Student: The target is a nuclear transport factor 2 family protein from Polyangium. Its sequence is: MRRPLALLLLALAPLGCVMPNTPTDKLMDAAYDHNTALRFGRMDLAREHVAASARDAWAKRHASWRDRVRVLDLELADVRMKTRDEAEVHVRVEWQRPDEAELRTTELVQKWRNASGWHVATEECASGDTALLDRPADTDTPEGETGSAKDGL

The starting design is a 69-residue minibinder: NEEEDREASIMQYQLNKMVENLPSFLKFLEELGDGDDDEDKKIYLLTLYILRYIRYKIRYIKKVKQIQQ

Here is the predicted structure of the unmutated complex.
Amino acid sequence: MRRPLALLLLALAPLGCVMPNTPTDKLMDAAYDHNTALRFGRMDLAREHVAASARDAWAKRHASWRDRVRVLDLELADVRMKTRDEAEVHVRVEWQRPDEAELRTTELVQKWRNASGWHVATEECASGDTALLDRPADTDTPEGETGSAKDGL
Amino acid sequence: NEEEDREASIMQYQLNKMVENLPSFLKFLEELGDGDDDEDKKIYLLTLYILRYIRYKIRYIKKVKQIQQ
Repeated sequence: MRRPLALLLLALAPLGCVMPNTPTDKLMDAAYDHNTALRFGRMDLAREHVAASARDAWAKRHASWRDRVRVLDLELADVRMKTRDEAEVHVRVEWQRPDEAELRTTELVQKWRNASGWHVATEECASGDTALLDRPADTDTPEGETGSAKDGL
Repeated sequence: NEEEDREASIMQYQLNKMVENLPSFLKFLEELGDGDDDEDKKIYLLTLYILRYIRYKIRYIKKVKQIQQ
């Protein structure tokens, strides 16, 4: 019984072939692979799409994904080329705390750069529940609150 | 409009990648466990993958119909 479902899916595969053939397609391949790895908990595979210099920060902002974030869906919503080597990938995430029934939604913006391949450099929550990503500093010192010398604009 | 056309292209792309990557996903499922008690988890994850594809396909068909109006 379980084998017919897999065979049915394999029978559908030849009908939908699309070949990537543009620079945007290379970005979309990398973004899809990275975010699908995140969807299914393959952080080891997701890490391969992160710029080497950004991997420590990336790991810190996803630290809670081990035990406090359950991803229910993670979908590419938009891909916007900014320059030939810089892009923004918008990702829609549905998630929950494992011990809560509340559904949370977050839109992430991932900043991708092409330097010997497309890699995510930075990432932030653009809207929705910002607790999806762990902040590098604690929660009481964003910009402009701690009497910093910043302009305060 | 242009933004809706781009959204439809991204939906199509994701559908095509799910089909293309199915063999790699099946291999990942086999690597999760080699015991008999892991079989139900593999079927569950495969079912989630199939349901995700169906949901995205339906969403894509609706989007294309709206753009063609």

Where does it sit?

Tutor: Its two helices lie against a helical patch of the target, including Met28, Tyr32 and Phe40, and a strand region carrying the acidic Asp73, Glu75 and Asp78. All structures and outcomes here are model predictions, not experimental results.

Student: Could lysine in place of Ile10 cost the binder some of its grip?

Tutor: Yes, the predicted grip loosens. Ile10, on the first helix, nestles against target Met28, Leu76, Asp78 and Val79, and the mutant has no reliable pose. A charge probably suits this largely nonpolar patch poorly. The starting design remains the template, the best so far, on which each mutant is built and judged.

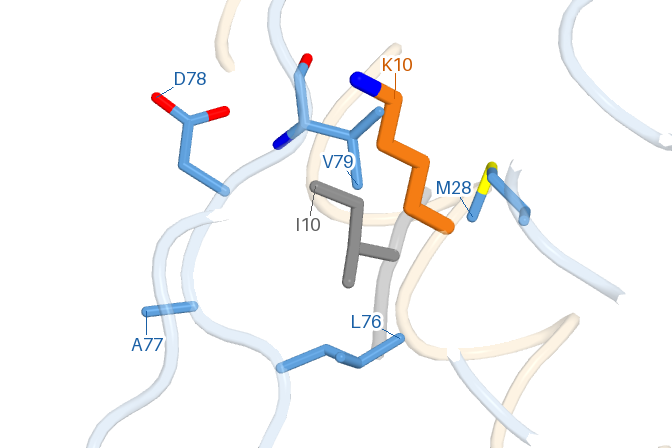
Lysine (orange) in place of Ile10 (gray), overlaid on the template pose near target Met28, Leu76 and Val79 (blue). Throughout, dashed lines are the polar contacts of just the one model drawn; only those that persist from model to model count as bonds in the text.

Student: Assume leucine in place of Tyr56. Is binding predicted to drop?

Tutor: Yes, it is predicted to drop. Tyr56, on the second helix, hydrogen-bonds to target Asp73 and rests against Glu75. Leucine lacks both hydroxyl and ring, which may be why the mutant cannot be placed with confidence.

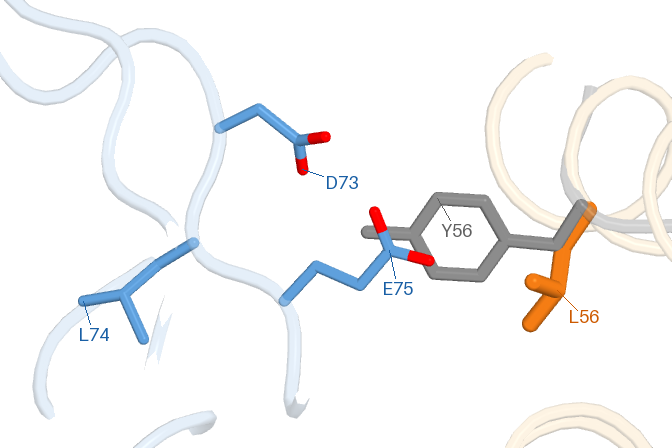
Leucine in place of Tyr56, overlaid on the template pose near target Asp73, Leu74 and Glu75.

Student: How does lysine in place of Glu7 change affinity?

Tutor: It raises predicted affinity greatly. Glu7 only grazes target Ala77, whereas lysine lies against Asp78, where a positive charge is presumably more welcome. Binder Tyr13 and Arg52 also gain contacts with target Tyr32, and Arg52 with target Phe40. This becomes the template.

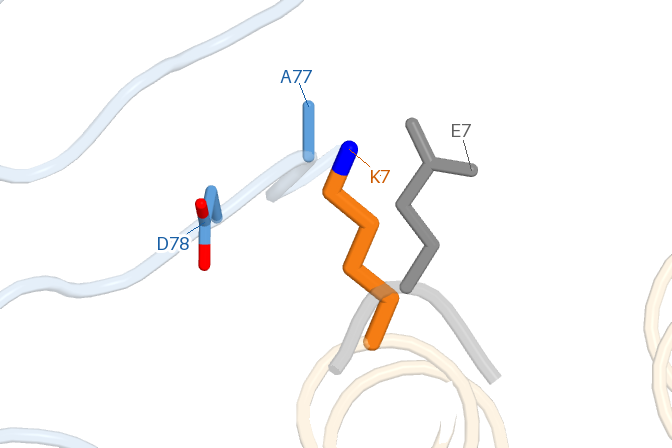
Lysine in place of Glu7, near target Ala77 and Asp78.

Student: Does binding get worse or better with glycine in place of Arg6?

Tutor: Far worse, the prediction says. Arg6 forms a salt bridge with target Asp78, and no dependable pose emerges with glycine. It removes that charge pair and may also loosen the first helix.

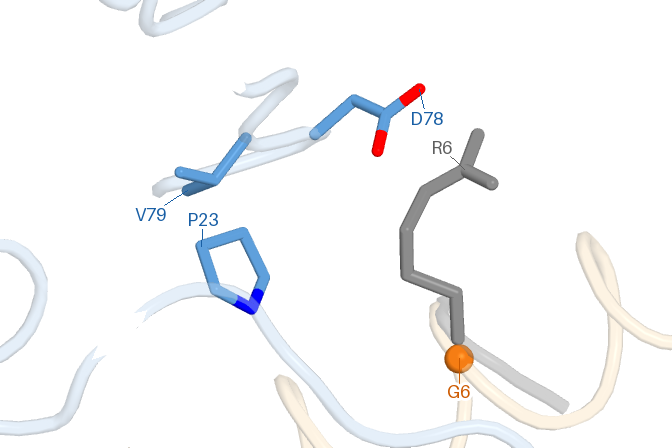
Glycine in place of Arg6, overlaid on the template pose near target Pro23, Asp78 and Val79.

Student: How would phenylalanine in place of Tyr13, with aspartate in place of Arg52, change the interaction?

Tutor: They are predicted to strengthen it. Phe13 gives up tyrosine's hydrogen bonds to target Asp29 but sits against Met28, Asp29 and Tyr32. Arg52 pairs with target Asp73 while crowding the positive Arg39; aspartate reverses this, pairing with Arg39 near the negative Asp73, and loses hydrogen bonds to target Tyr32 and Leu74. Binder Lys17 gains a bridge to target Asp33. Neither replacement can be credited alone, and both enter the template.

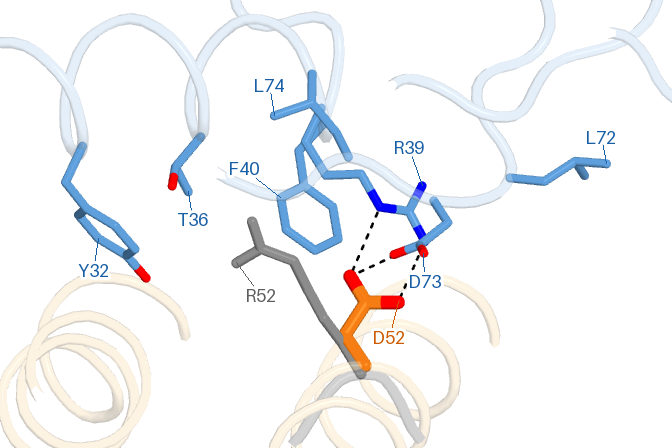
Aspartate in place of Arg52, near target Tyr32, Arg39, Phe40 and Asp73.

Student: Tell me whether the mutant with isoleucine in place of Asp5 gains or loses affinity.

Tutor: Neither; predicted affinity is about the same. Position 5 makes no lasting target contact with either side chain, and the template keeps aspartate.

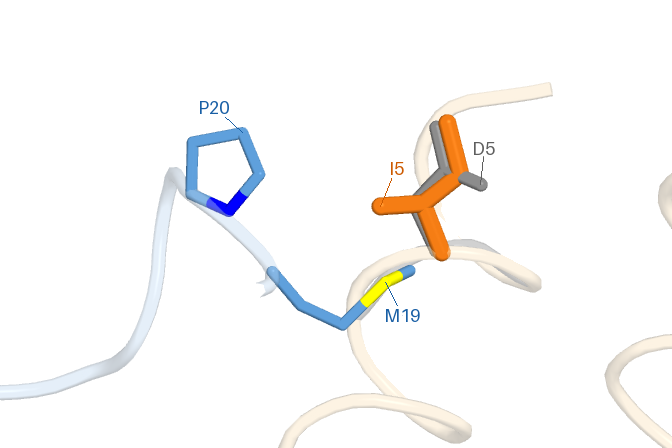
Isoleucine in place of Asp5, near target Met19 and Pro20 in the mutant's pose.

Student: Could that same isoleucine, plus glutamine in place of Leu48, cost some grip?

Tutor: No, the modelled grip stays much as before. Leu48 brushes target Arg39 and Phe40, while glutamine hydrogen-bonds to Arg39. Ile5 still finds no steady partner. Neither is kept.

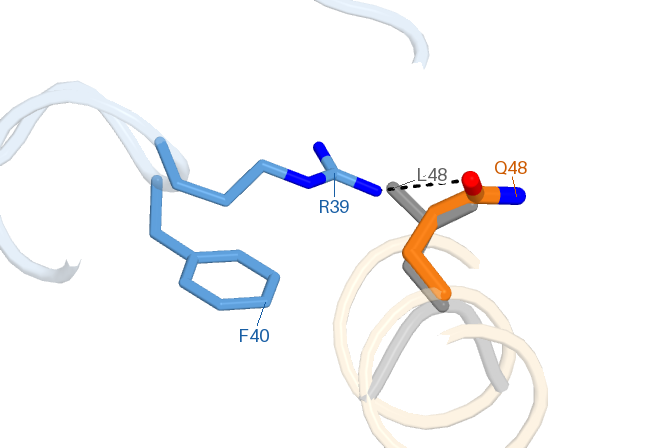
Glutamine in place of Leu48, near target Arg39 and Phe40.

Student: Assume glutamine in place of Leu48 alone. Is binding predicted to drop?

Tutor: No, it is predicted to stay roughly level, so the template stands. The hydrogen bond to target Arg39 appears again, but perhaps only repays the cost of taking polar groups away from water.

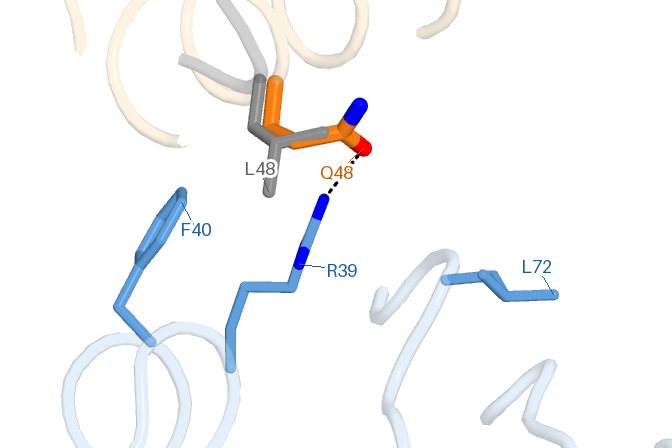
Glutamine in place of Leu48, near target Arg39, Phe40 and Leu72.

Student: How does tyrosine in place of Phe28 change affinity?

Tutor: It lowers predicted affinity sharply. The binder's Phe28 leans on Arg42 in a target loop, and the mutant lacks a trustworthy pose. The added hydroxyl may fit badly, though the contacts do not show why.

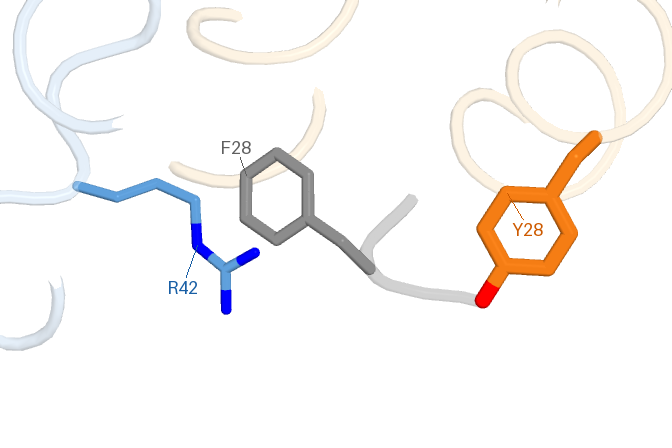
Tyrosine in place of Phe28, overlaid on the template pose near target Arg42.

Student: Is binding worse or better with leucine in place of Arg59?

Tutor: Much worse, as modelled. Arg59 bridges target Asp73 and Glu75, despite the target's Arg92 nearby. Leucine, shorter and uncharged, makes no steady contact, so the lost bridges are the likely cause.

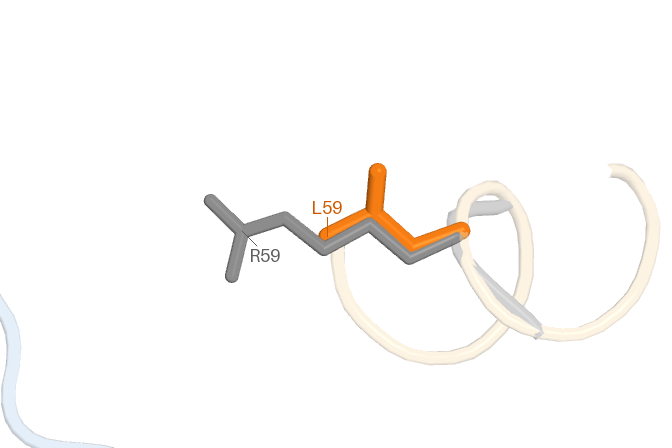
Leucine in place of Arg59 in the mutant's pose, with no target residue close enough to draw.

Student: How would alanine in place of Arg6, with lysine in place of Arg55, change the interaction?

Tutor: They are expected to weaken it. Lys55 preserves arginine's salt bridge to target Asp73, but Ala6 loses the one to target Asp78. That points toward position 6, as glycine does, though this pair cannot separate the effects.

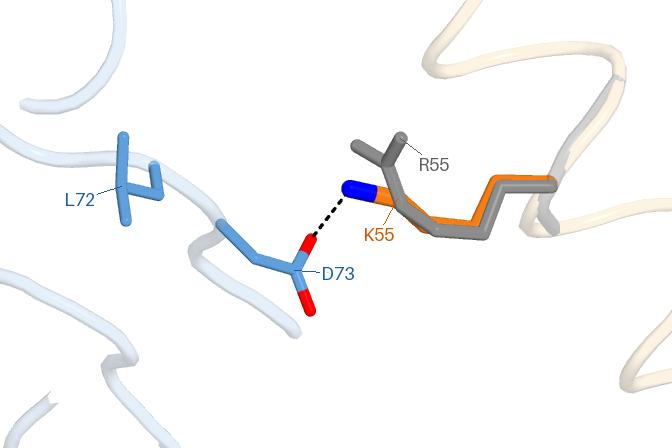
Lysine in place of Arg55, near target Leu72 and Asp73 in the mutant's pose.

Student: Tell me whether methionine in place of Gln14 gains or loses affinity.

Tutor: Neither; computed affinity hardly moves. Gln14 touches target Tyr32 and hydrogen-bonds to the Leu76 backbone. Methionine instead lies along target Glu75 and Leu76, possibly an even trade. The template keeps glutamine.

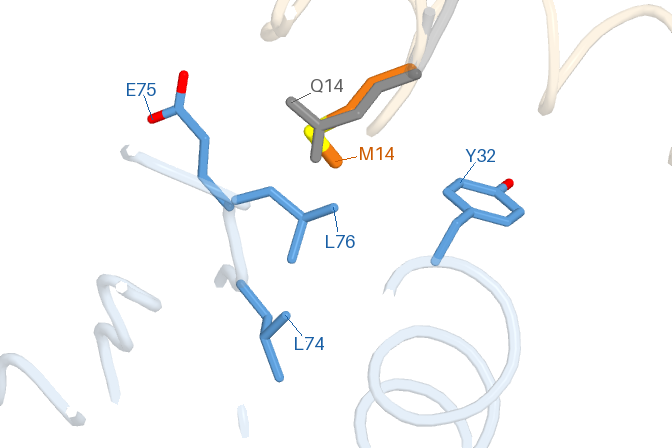
Methionine in place of Gln14, near target Tyr32, Glu75 and Leu76.

Student: Could glutamine in place of Phe13 cost some grip?

Tutor: Yes, the predicted grip loosens greatly. The ring spans target Met28, Asp29 and Tyr32, of which glutamine retains only Met28. The binder shifts, and its Ile10 leaves target Leu76. An aromatic ring here seems to seat the first helix.

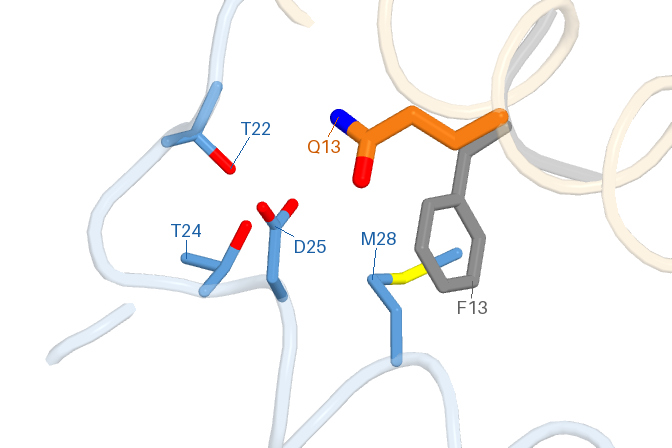
Glutamine in place of Phe13, near target Thr24, Asp25 and Met28 in the mutant's pose.

Student: Assume valine in place of Arg59. Is binding predicted to drop?

Tutor: Yes, it is predicted to drop steeply. Like leucine, valine forfeits the bridges to target Asp73 and Glu75, suggesting that this position needs reach and positive charge.

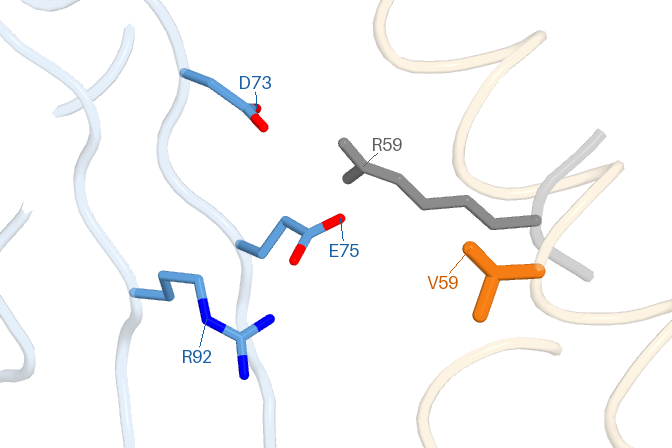
Valine in place of Arg59, with target Asp73, Glu75 and Arg92.

Student: How does glutamine in place of Leu48, with lysine in place of Arg55, change affinity?

Tutor: Predicted affinity is essentially unchanged. Gln48 here only skims target Arg39 and Phe40, as leucine does, and Lys55 holds the bridge to target Asp73. Lysine thus looks tolerable, which further implicates Ala6 in the earlier pair. The template stays.

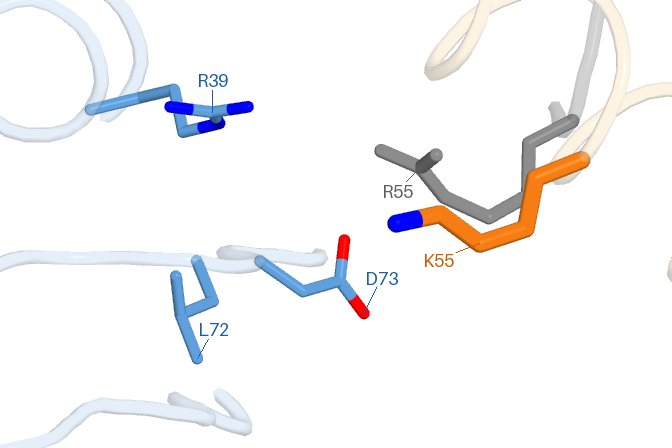
Lysine in place of Arg55, near target Arg39, Leu72 and Asp73.

Student: Does binding get worse or better with isoleucine in place of Val19 and leucine in place of Ile67?

Tutor: Neither, by prediction. Both original residues lack steady target contacts; Ile19 just reaches target Leu12, and Leu67 remains unengaged. These conservative replacements are not carried forward.

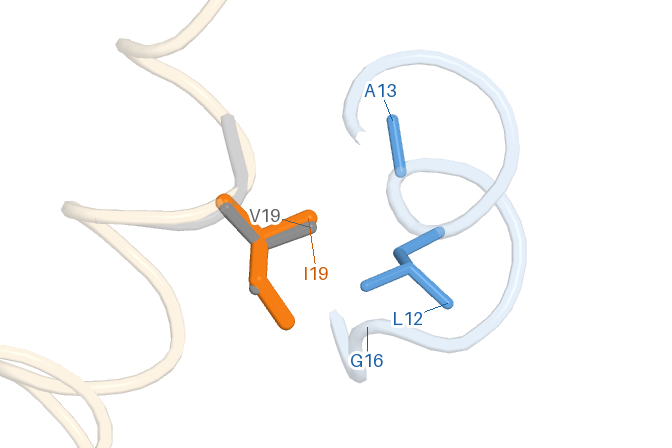
Isoleucine in place of Val19, near target Leu12, Ala13 and Gly16 in the mutant's pose.

Student: How would glutamine in place of Met18, with isoleucine in place of Tyr49, change the interaction?

Tutor: They are predicted to weaken it severely. Position 18 grazes target Tyr32 either way. Tyr49 presses on target Phe40, which isoleucine scarcely reaches, and binder Phe25 and Phe28 lose their contacts with target Phe40 and Arg42, respectively. Disruption of this aromatic cluster is plausible, but neither replacement is isolated.

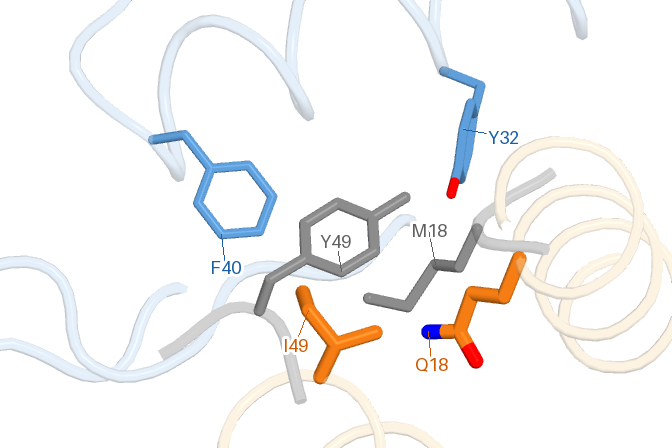
Isoleucine in place of Tyr49 and glutamine in place of Met18, near target Tyr32 and Phe40.

Student: Tell me whether valine in place of Ser9, with tyrosine in place of Asn21, gains or loses affinity.

Tutor: The mutant loses a great deal of predicted affinity. Position 9 has no steady contact either way. Asn21 lightly touches target Tyr32 and Asp33; tyrosine settles against Tyr32 and Thr36, while binder Lys17 loses its bridge to target Asp33.

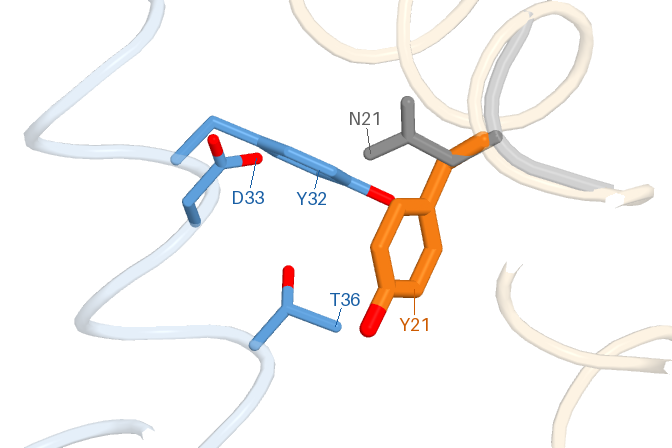
Tyrosine in place of Asn21, near target Tyr32, Asp33 and Thr36 in the mutant's pose.

Student: Could tyrosine in place of Asn21 alone cost some grip?

Tutor: Yes, the modelled grip loosens greatly even without Val9. Tyrosine again meets target Tyr32, and the same bridge disappears. Yet the Met14 mutant loses that bridge with little effect, so the contacts do not fully explain this. The ring may simply be too bulky here.

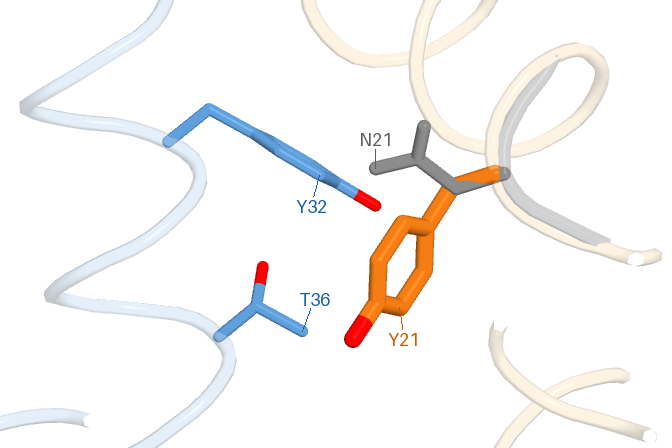
Tyrosine in place of Asn21, near target Tyr32 and Thr36 in the mutant's pose.

Student: Which design comes out best overall?

Tutor: The template carrying Lys7, Phe13 and Asp52, which has a confidently modelled interface and is predicted to bind far better than the start: NEEEDRKASIMQFQLNKMVENLPSFLKFLEELGDGDDDEDKKIYLLTLYILDYIRYKIRYIKKVKQIQQ

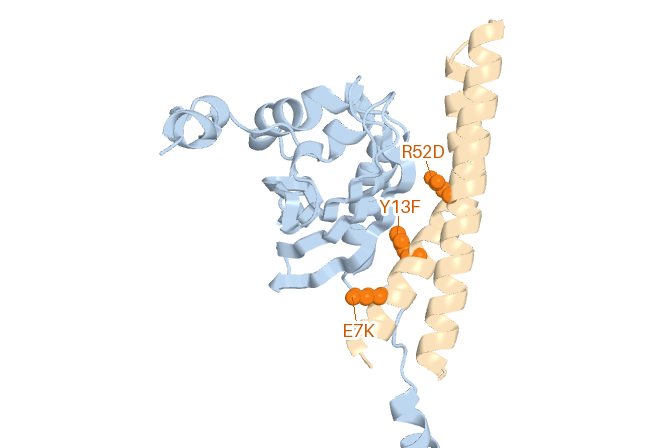
The final complex, with the target pale blue, the binder pale orange and side chains that differ from the start as orange spheres.

Student: What does this target want from a binder?

Tutor: The predictions favor positive side chains facing its acidic strand region: Arg6 and Lys7 by target Asp78, arginine or lysine at 55 by target Asp73, and Arg59 reaching target Asp73 and Glu75, with Tyr56 hydrogen-bonding alongside. Charge preference appears local, since Asp52, favored together with Phe13, pairs with target Arg39, while Lys17 pairs with target Asp29 and Asp33.

They also favor nonpolar Ile10 against target Met28 and Leu76, an aromatic ring at 13 against target Tyr32, and Phe25, Phe28 and Tyr49 around target Phe40 and Arg42. The replacements at binder positions 5, 14, 19, 48 and 67 make little predicted difference. The predictions argue against trading Arg6 or Arg59 for shorter neutral residues, and against lysine at 10, glutamine at 13, leucine at 56, or tyrosine at 21 or 28.